Engineer: The target is a glutaredoxin from Cytophagales: MRVHPSELYFYHSSAQSNDKQTKAYAKSLTKFVNEIDVINEPITATKWNEILGMLELRPKDLLNRSHPDYQNQIAGKDWDDEGWINILVKFPHLISSPIAIYKNKAVFCKTPTDILKLD

The starting design is a 72-residue minibinder: SEAQRAWAALRRAARNTDDYIQALYHLVVQTHRKLKAARRAGASKRRQRRLLRLIQLTDRKVKQVVEEQARQ

This is the structural model for those sequences.
């Protein structure tokens, strides 16, 4: 995955209200924060595979599984690997926490201070 | 407490609430850097837990202050 060495890529969902504090910490790590709203700037399947490889997480681990769309359309079905990637592409509003990529490291920021693992 | 003393000092030095909020974020980042350095140096678990607790408490404090500011 190509990233600028001094830039932090902050992937967040405008459907989530809880990323302000995480973003503030990101701005304390570097002046060059690229904010990407996954609702308005869709992430491709290829990019999702790259991000998941860096995170070392399953697609399911990124999702708000209590959300009605997850329960009604995703839960209880037998998805293969490609199917899970397509779910991330189709349902970016289910991404439950910010994803930060900085200096070839990625973190899924379940809490705001998780982003400090990139420092 | 250590946390309350640190916050009080930052509050006294701040010119306004926005300045205070930025100081609290900075304290979290700096304390995290101290924790990383302490781990690399093999510092006691007690010192590491103290630093981690300061991070956690200050993170909660700045969230509280931001929320209070938004209600005004």
């Amino acid at each position: 995955m190509r990233v600028h060495p001094s830039e932090l890529y902050f992937y967040h969902s405008s459907a989530q209200s809880n990323d302000k504090q995480t973003k503030a910490y990101a701005k304390s790590l570097t002046k060059f924060v690229n904010e990407i709203d996954v609702i308005n700037e869709p992430i491709t399947a290829t990019k999702w595979n790259e991000i998941l490889g860096m995170l070392e997480l399953r697609p399911k681990d990124l999702l708000n599984r209590s959300h009605p769309d997850y329960q009604n359309q995703i839960a209880g079905k037998d998805w293969d690997d490609e199917g899970w990637i397509n779910i991330l592409v189709k349902f970016p509003h289910l991404i439950s926490s910010p994803i930060a990529i900085y200096k070839n490291k990625a973190v899924f920021c379940k809490t705001p201070t998780d982003i400090l693992k990139l420092d | 407490s250590e946390a309350q003393r640190a916050w009080a000092a930052l509050r006294r030095a701040a010119r306004n609430t926005d300045d205070y909020i930025q100081a609290l974020y900075h304290l979290v980042v700096q304390t995290h850097r101290k924790l990383k350095a302490a781990r690399r140096a093999g510092a006691s678990k007690r010192r590491q837990r103290r630093l981690l607790r300061l991070i956690q408490l200050t993170d909660r404090k700045v969230k509280q202050v931001v929320e209070e500011q938004a209600r005004q």

Where do they meet?

Analyst: Binder helices 2 and 3 lie against two helical stretches of the target, Lys20 to Leu29 and Pro112 to Leu116, and reach its loop residue Asp119. All structures and binding effects here are computed, not measured.

Engineer: What does A13G do, in helix 1?

Analyst: The score is essentially unchanged, so the starting design remains the current lead. Neither alanine nor glycine keeps a contact with the target.

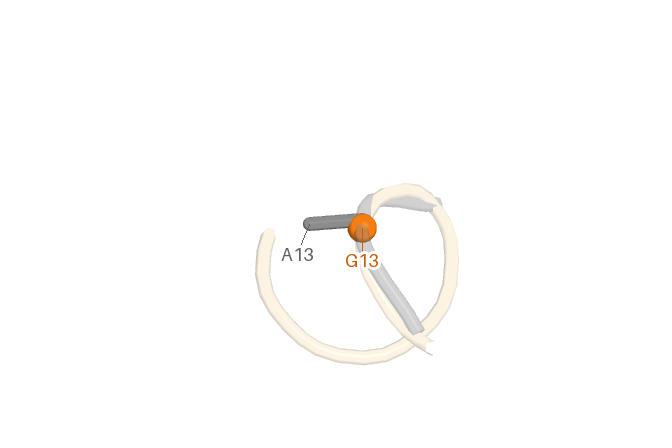
A13G, with no target residue near enough to draw; close-ups show old side chains in gray, new ones in orange and target residues in blue. Each close-up shows one of several predicted models, with close polar atoms joined by dashes; only those that persist from model to model count as bonds in the text.

Engineer: And Y25F in helix 2, with K63Y in helix 3?

Analyst: That variant is a large predicted loss. Like the tyrosine, binder Phe25 rests against target Gln21, Ala24 and Tyr25, while either residue at 63 only grazes target Asn18 and Gln21. These similar contacts don't explain the loss or single out either substitution.

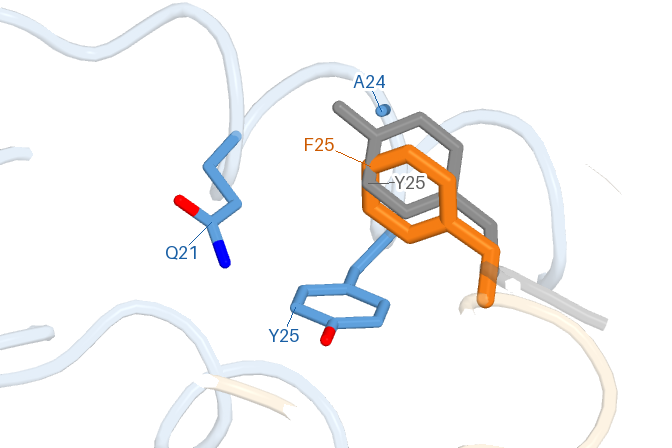
Y25F beside target Gln21, Ala24 and Tyr25.

Engineer: What about D59H, in helix 3?

Analyst: It is predicted to weaken binding. Binder Asp59 hydrogen-bonds to target Gln21 and Tyr25. Histidine keeps the Tyr25 bond and adds packing against target Pro112, but loses the bonds to Gln21. A compact carboxylate probably bridges those two polar side chains better.

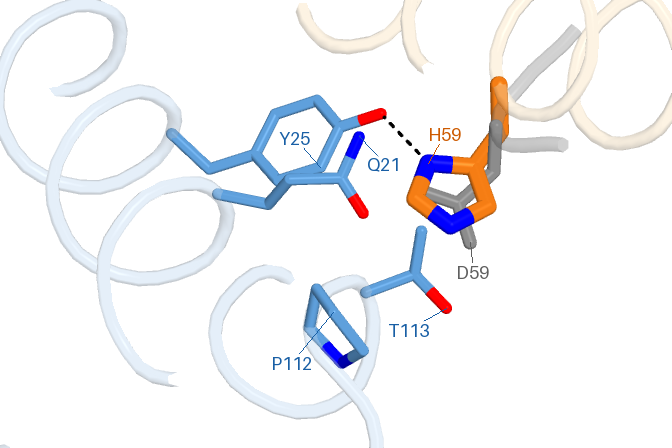
D59H among target Gln21, Tyr25, Pro112 and Thr113.

Engineer: How does Q4E in helix 1 fare with V62A in helix 3?

Analyst: The pair is a predicted gain, and both enter the current lead. Binder position 4 has no lasting contact either way. Val62 brushes target Gln21 and Tyr25, and Ala62 only Gln21. Elsewhere, binder Val29 now meets target Ser28, while binder His32 and Lys63 gain hydrogen bonds to target Leu116 and Gln21, respectively. Alanine may let the helices settle closer, but neither substitution is tested alone.

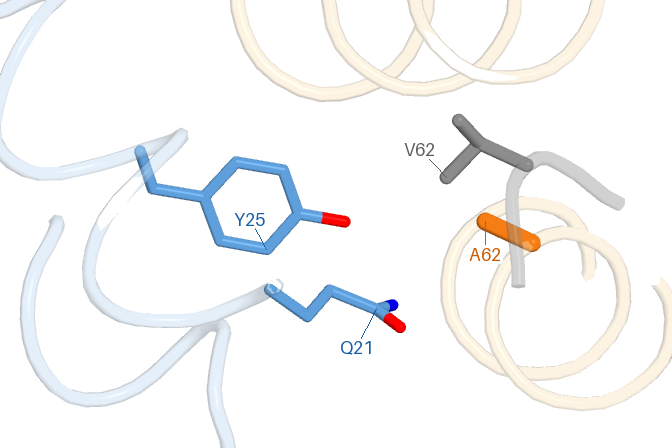
V62A near target Gln21 and Tyr25.

Engineer: What happens with Y25N?

Analyst: It is strongly disfavored by the calculation. Asparagine hydrogen-bonds to target Gln21 and still touches target Tyr25, but gives up the ring's packing against Gln21 and Ala24. Binder Asp59 and Lys63 lose their bonds to Gln21, so the new amide may compete for that partner.

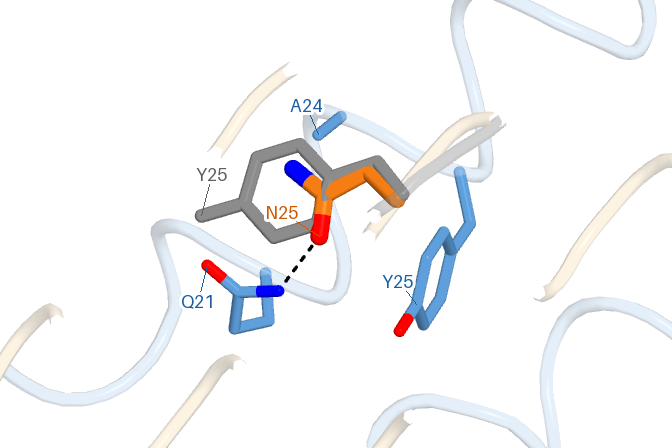
Y25N with target Gln21, Ala24 and Tyr25.

Engineer: And V28I, in helix 2?

Analyst: It is predicted to destabilize the complex greatly. Both side chains lean on target Tyr25. Bonds form to target Ala24 and Ser28, but binder His32 loses its bond to target Leu116, and binder Asp59 those to target Gln21. The extra carbon may wedge the helices out of place.

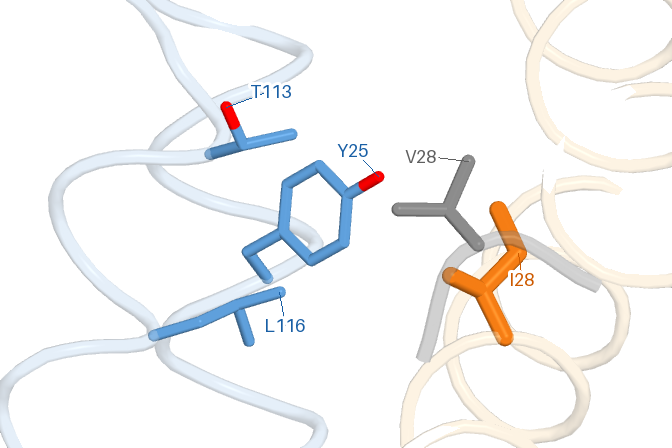
V28I with target Tyr25, Thr113 and Leu116.

Engineer: What does Y25F do alone?

Analyst: That variant is far inferior by the score. The ring still covers target Gln21, Ala24 and Tyr25, but the bonds from binder His32 to target Leu116 and binder Lys63 to target Gln21 disappear. The missing hydroxyl has no evident bonding partner on the target, so its effect may be indirect.

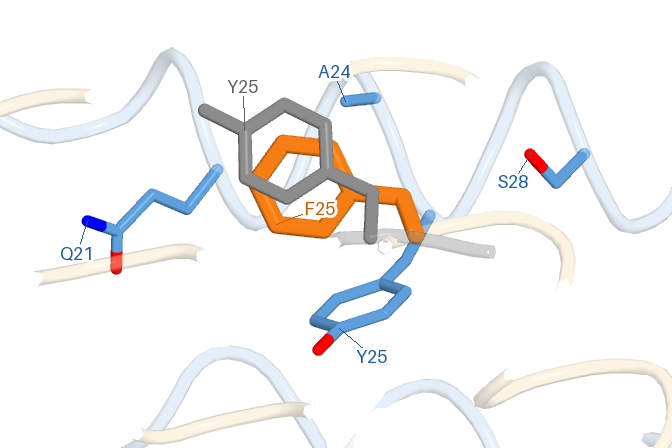
Y25F against target Gln21, Ala24, Tyr25 and Ser28.

Engineer: Suppose A13G comes with I55L, in helix 3?

Analyst: Together they are predicted to strengthen binding, and both join the current lead. Binder position 13 stays off the interface, and Leu55 touches target Thr113 more lightly than isoleucine does. The earlier neutral result for A13G hints that leucine matters more, but the contacts offer no explanation.

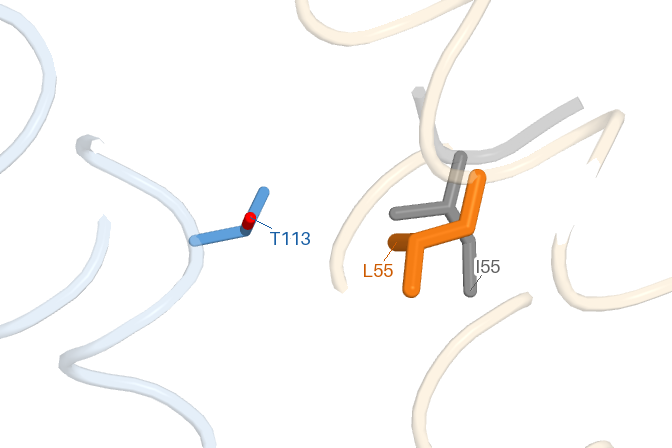
I55L next to target Thr113.

Engineer: What about R33Y, in helix 2, with D59R?

Analyst: The predicted loss is large. Binder Tyr33 engages target Ser28 but forfeits arginine's salt bridge to target Asp119. Binder Arg59 leaves target Gln21, Tyr25 and Thr113 for Lys117, and the binder shifts. Two polar anchors go at once, so either could be responsible.

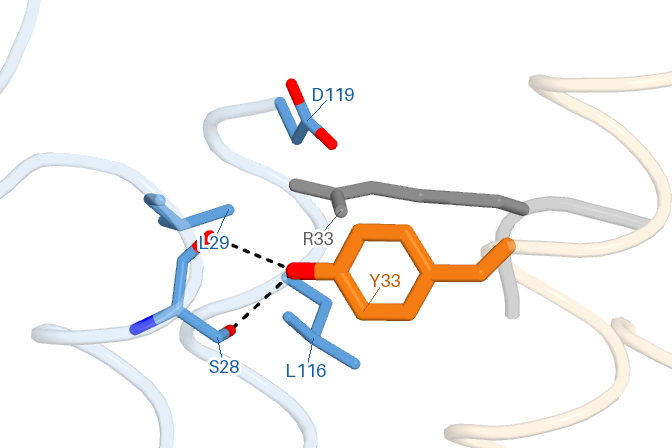
R33Y with target Ser28, Leu29, Leu116 and Asp119.

Engineer: And V66I, late in helix 3?

Analyst: The calculation heavily disfavors it. Binder Val66 just reaches target Lys20, and with isoleucine the binder cannot be placed reliably. Space may be tight, though there are no trustworthy new contacts to confirm that.

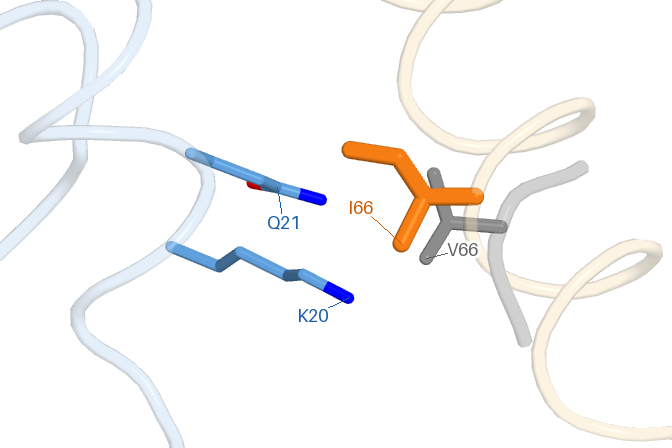
V66I near target Lys20 and Gln21.

Engineer: How does K36F fare, in helix 2?

Analyst: It is predicted to weaken binding sharply. Binder Lys36 hydrogen-bonds to the backbone of target Asp119, whereas phenylalanine finds no stable partner. Binder His32 also lets go of Asp119. This acidic spot seems to suit a positively charged donor better than a nonpolar ring.

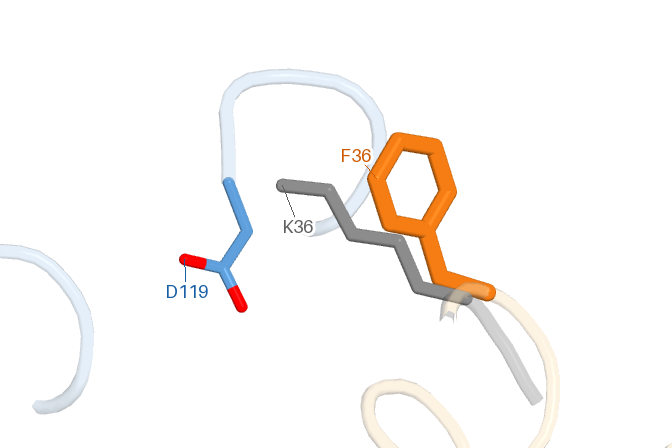
K36F beside target Asp119.

Engineer: What of H32R, in helix 2, with K63T?

Analyst: By the score, the pair is much inferior. Binder Arg32 keeps histidine's contacts with target Leu116 and forms a salt bridge with Asp119. Binder Thr63 bonds to target Gln21, which lysine only skims. Yet the binder moves, and its Asp59 loses its bonds to Gln21. The new bonds may come at the expense of the overall fit.

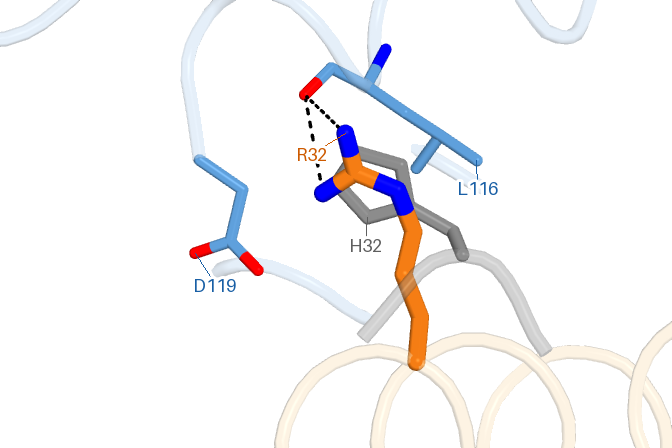
H32R with target Leu116 and Asp119.

Engineer: And V28A with R33Y?

Analyst: They are predicted to destabilize the complex severely. Binder Ala28 loses valine's packing against target Tyr25, and binder Tyr33 again trades the salt bridge with target Asp119 for more contact with Ser28. The binder repositions, plausibly because both supports are gone.

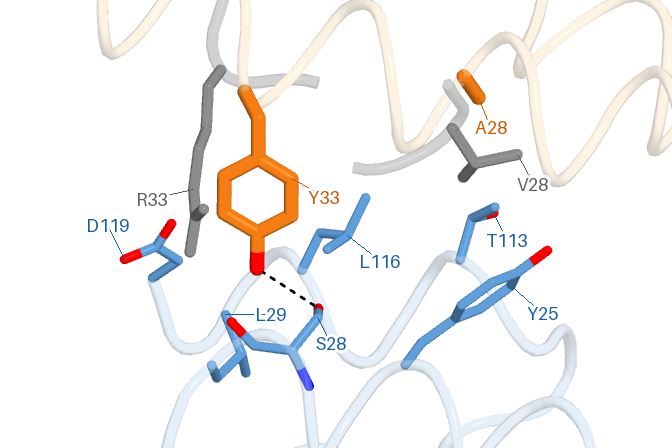
V28A and R33Y with target Tyr25, Ser28, Leu29, Thr113, Leu116 and Asp119.

Engineer: What does Y25F do with H32K?

Analyst: It gives a large predicted loss. Binder Phe25 retains the ring's packing. Binder Lys32 still touches target Leu116 but lacks histidine's hydrogen bonds to it and to Asp119, and binder Asp59 loses its bonds to target Gln21. Y25F is already disfavored alone, so lysine's share is unclear.

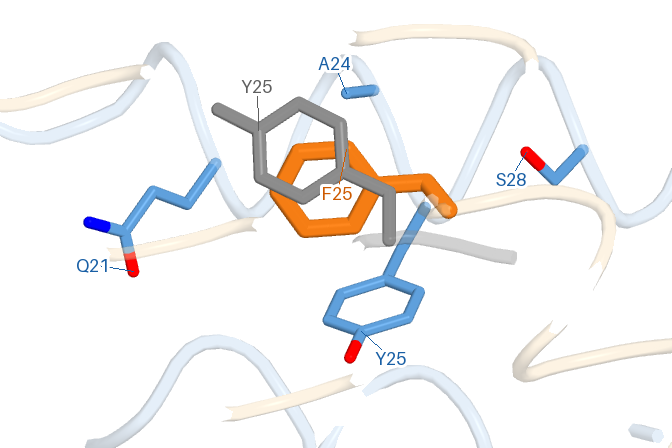
Y25F near target Gln21, Ala24, Tyr25 and Ser28.

Engineer: And D59A with K63F?

Analyst: That variant is strongly disfavored, and no dependable arrangement emerges. Alanine cannot reproduce binder Asp59's side-chain bonds to target Gln21 and Tyr25, while binder Lys63 has only a glancing contact with Gln21 to lose. That casts suspicion on D59A without isolating it.

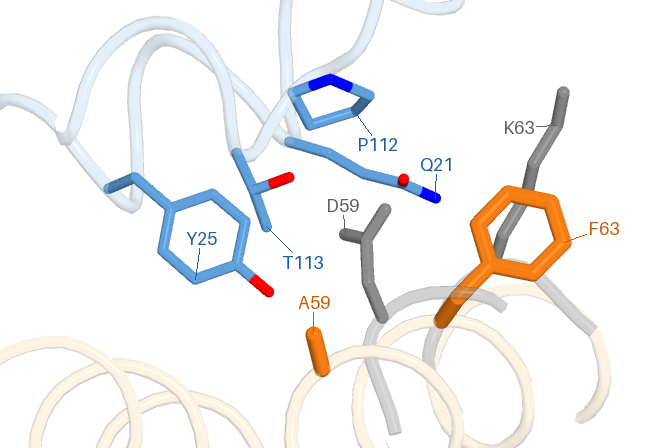
D59A and K63F with target Gln21, Tyr25, Pro112 and Thr113.

Engineer: What happens with Y25G?

Analyst: It is predicted to stabilize the complex and becomes the current lead. Without the ring, binder Gly25 only grazes target Ala24, Tyr25 and Ser28. Binder Asp18 gains a salt bridge to target Lys20, and binder Gln22 packs against target Ala24 and bonds to its backbone, although binder His32 and Arg33 lose bonds to target Asp119 and Ser28, respectively. Removing the side chain may allow helix 2 a closer approach that phenylalanine and asparagine still obstruct.

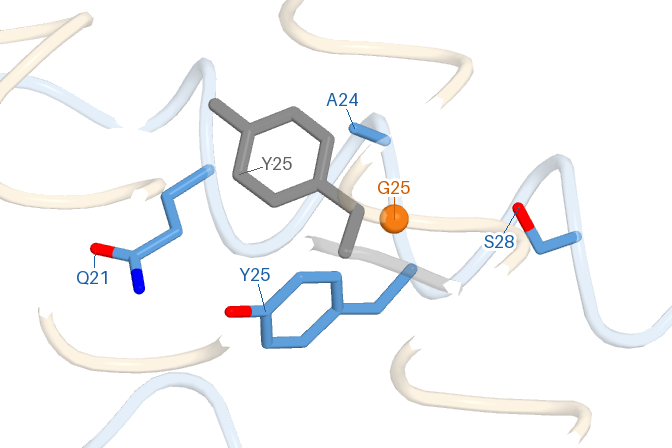
Y25G facing target Gln21, Ala24, Tyr25 and Ser28.

Engineer: Which design is best overall?

Analyst: The one carrying Q4E, A13G, Y25G, I55L and V62A. It is far superior to the start by the score, with a confidently predicted interface: SEAERAWAALRRGARNTDDYIQALGHLVVQTHRKLKAARRAGASKRRQRRLLRLLQLTDRKAKQVVEEQARQ

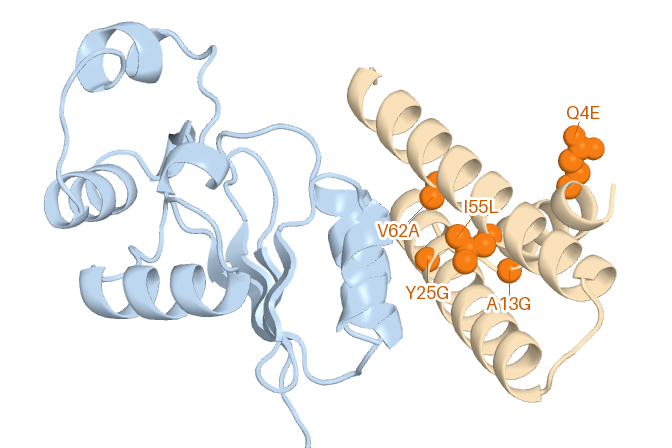
The final complex, with the target pale blue, the binder pale orange and side chains that differ from the start as orange spheres.

Engineer: So what does this target want from a binder?

Analyst: The predictions favor aspartate at binder position 59, bridging target Gln21 and Tyr25, with valines at 28 and 29 against that tyrosine. They favor binder His32 against target Leu116, and positively charged Arg33 and Lys36 around target Asp119. At the other end, binder Asp18 and Gln69 offer polar partners to target Lys20, binder Gln22 bonds to target Ala24 and Ser28, and compact Ala62 and Val66 fit against target Gln21.

At binder position 25, glycine is favored over tyrosine, and tyrosine over phenylalanine or asparagine. The calculation argues against enlarging Val28 or Val66 to isoleucine, replacing Asp59, or exchanging the positive charges near target Asp119 for aromatic rings.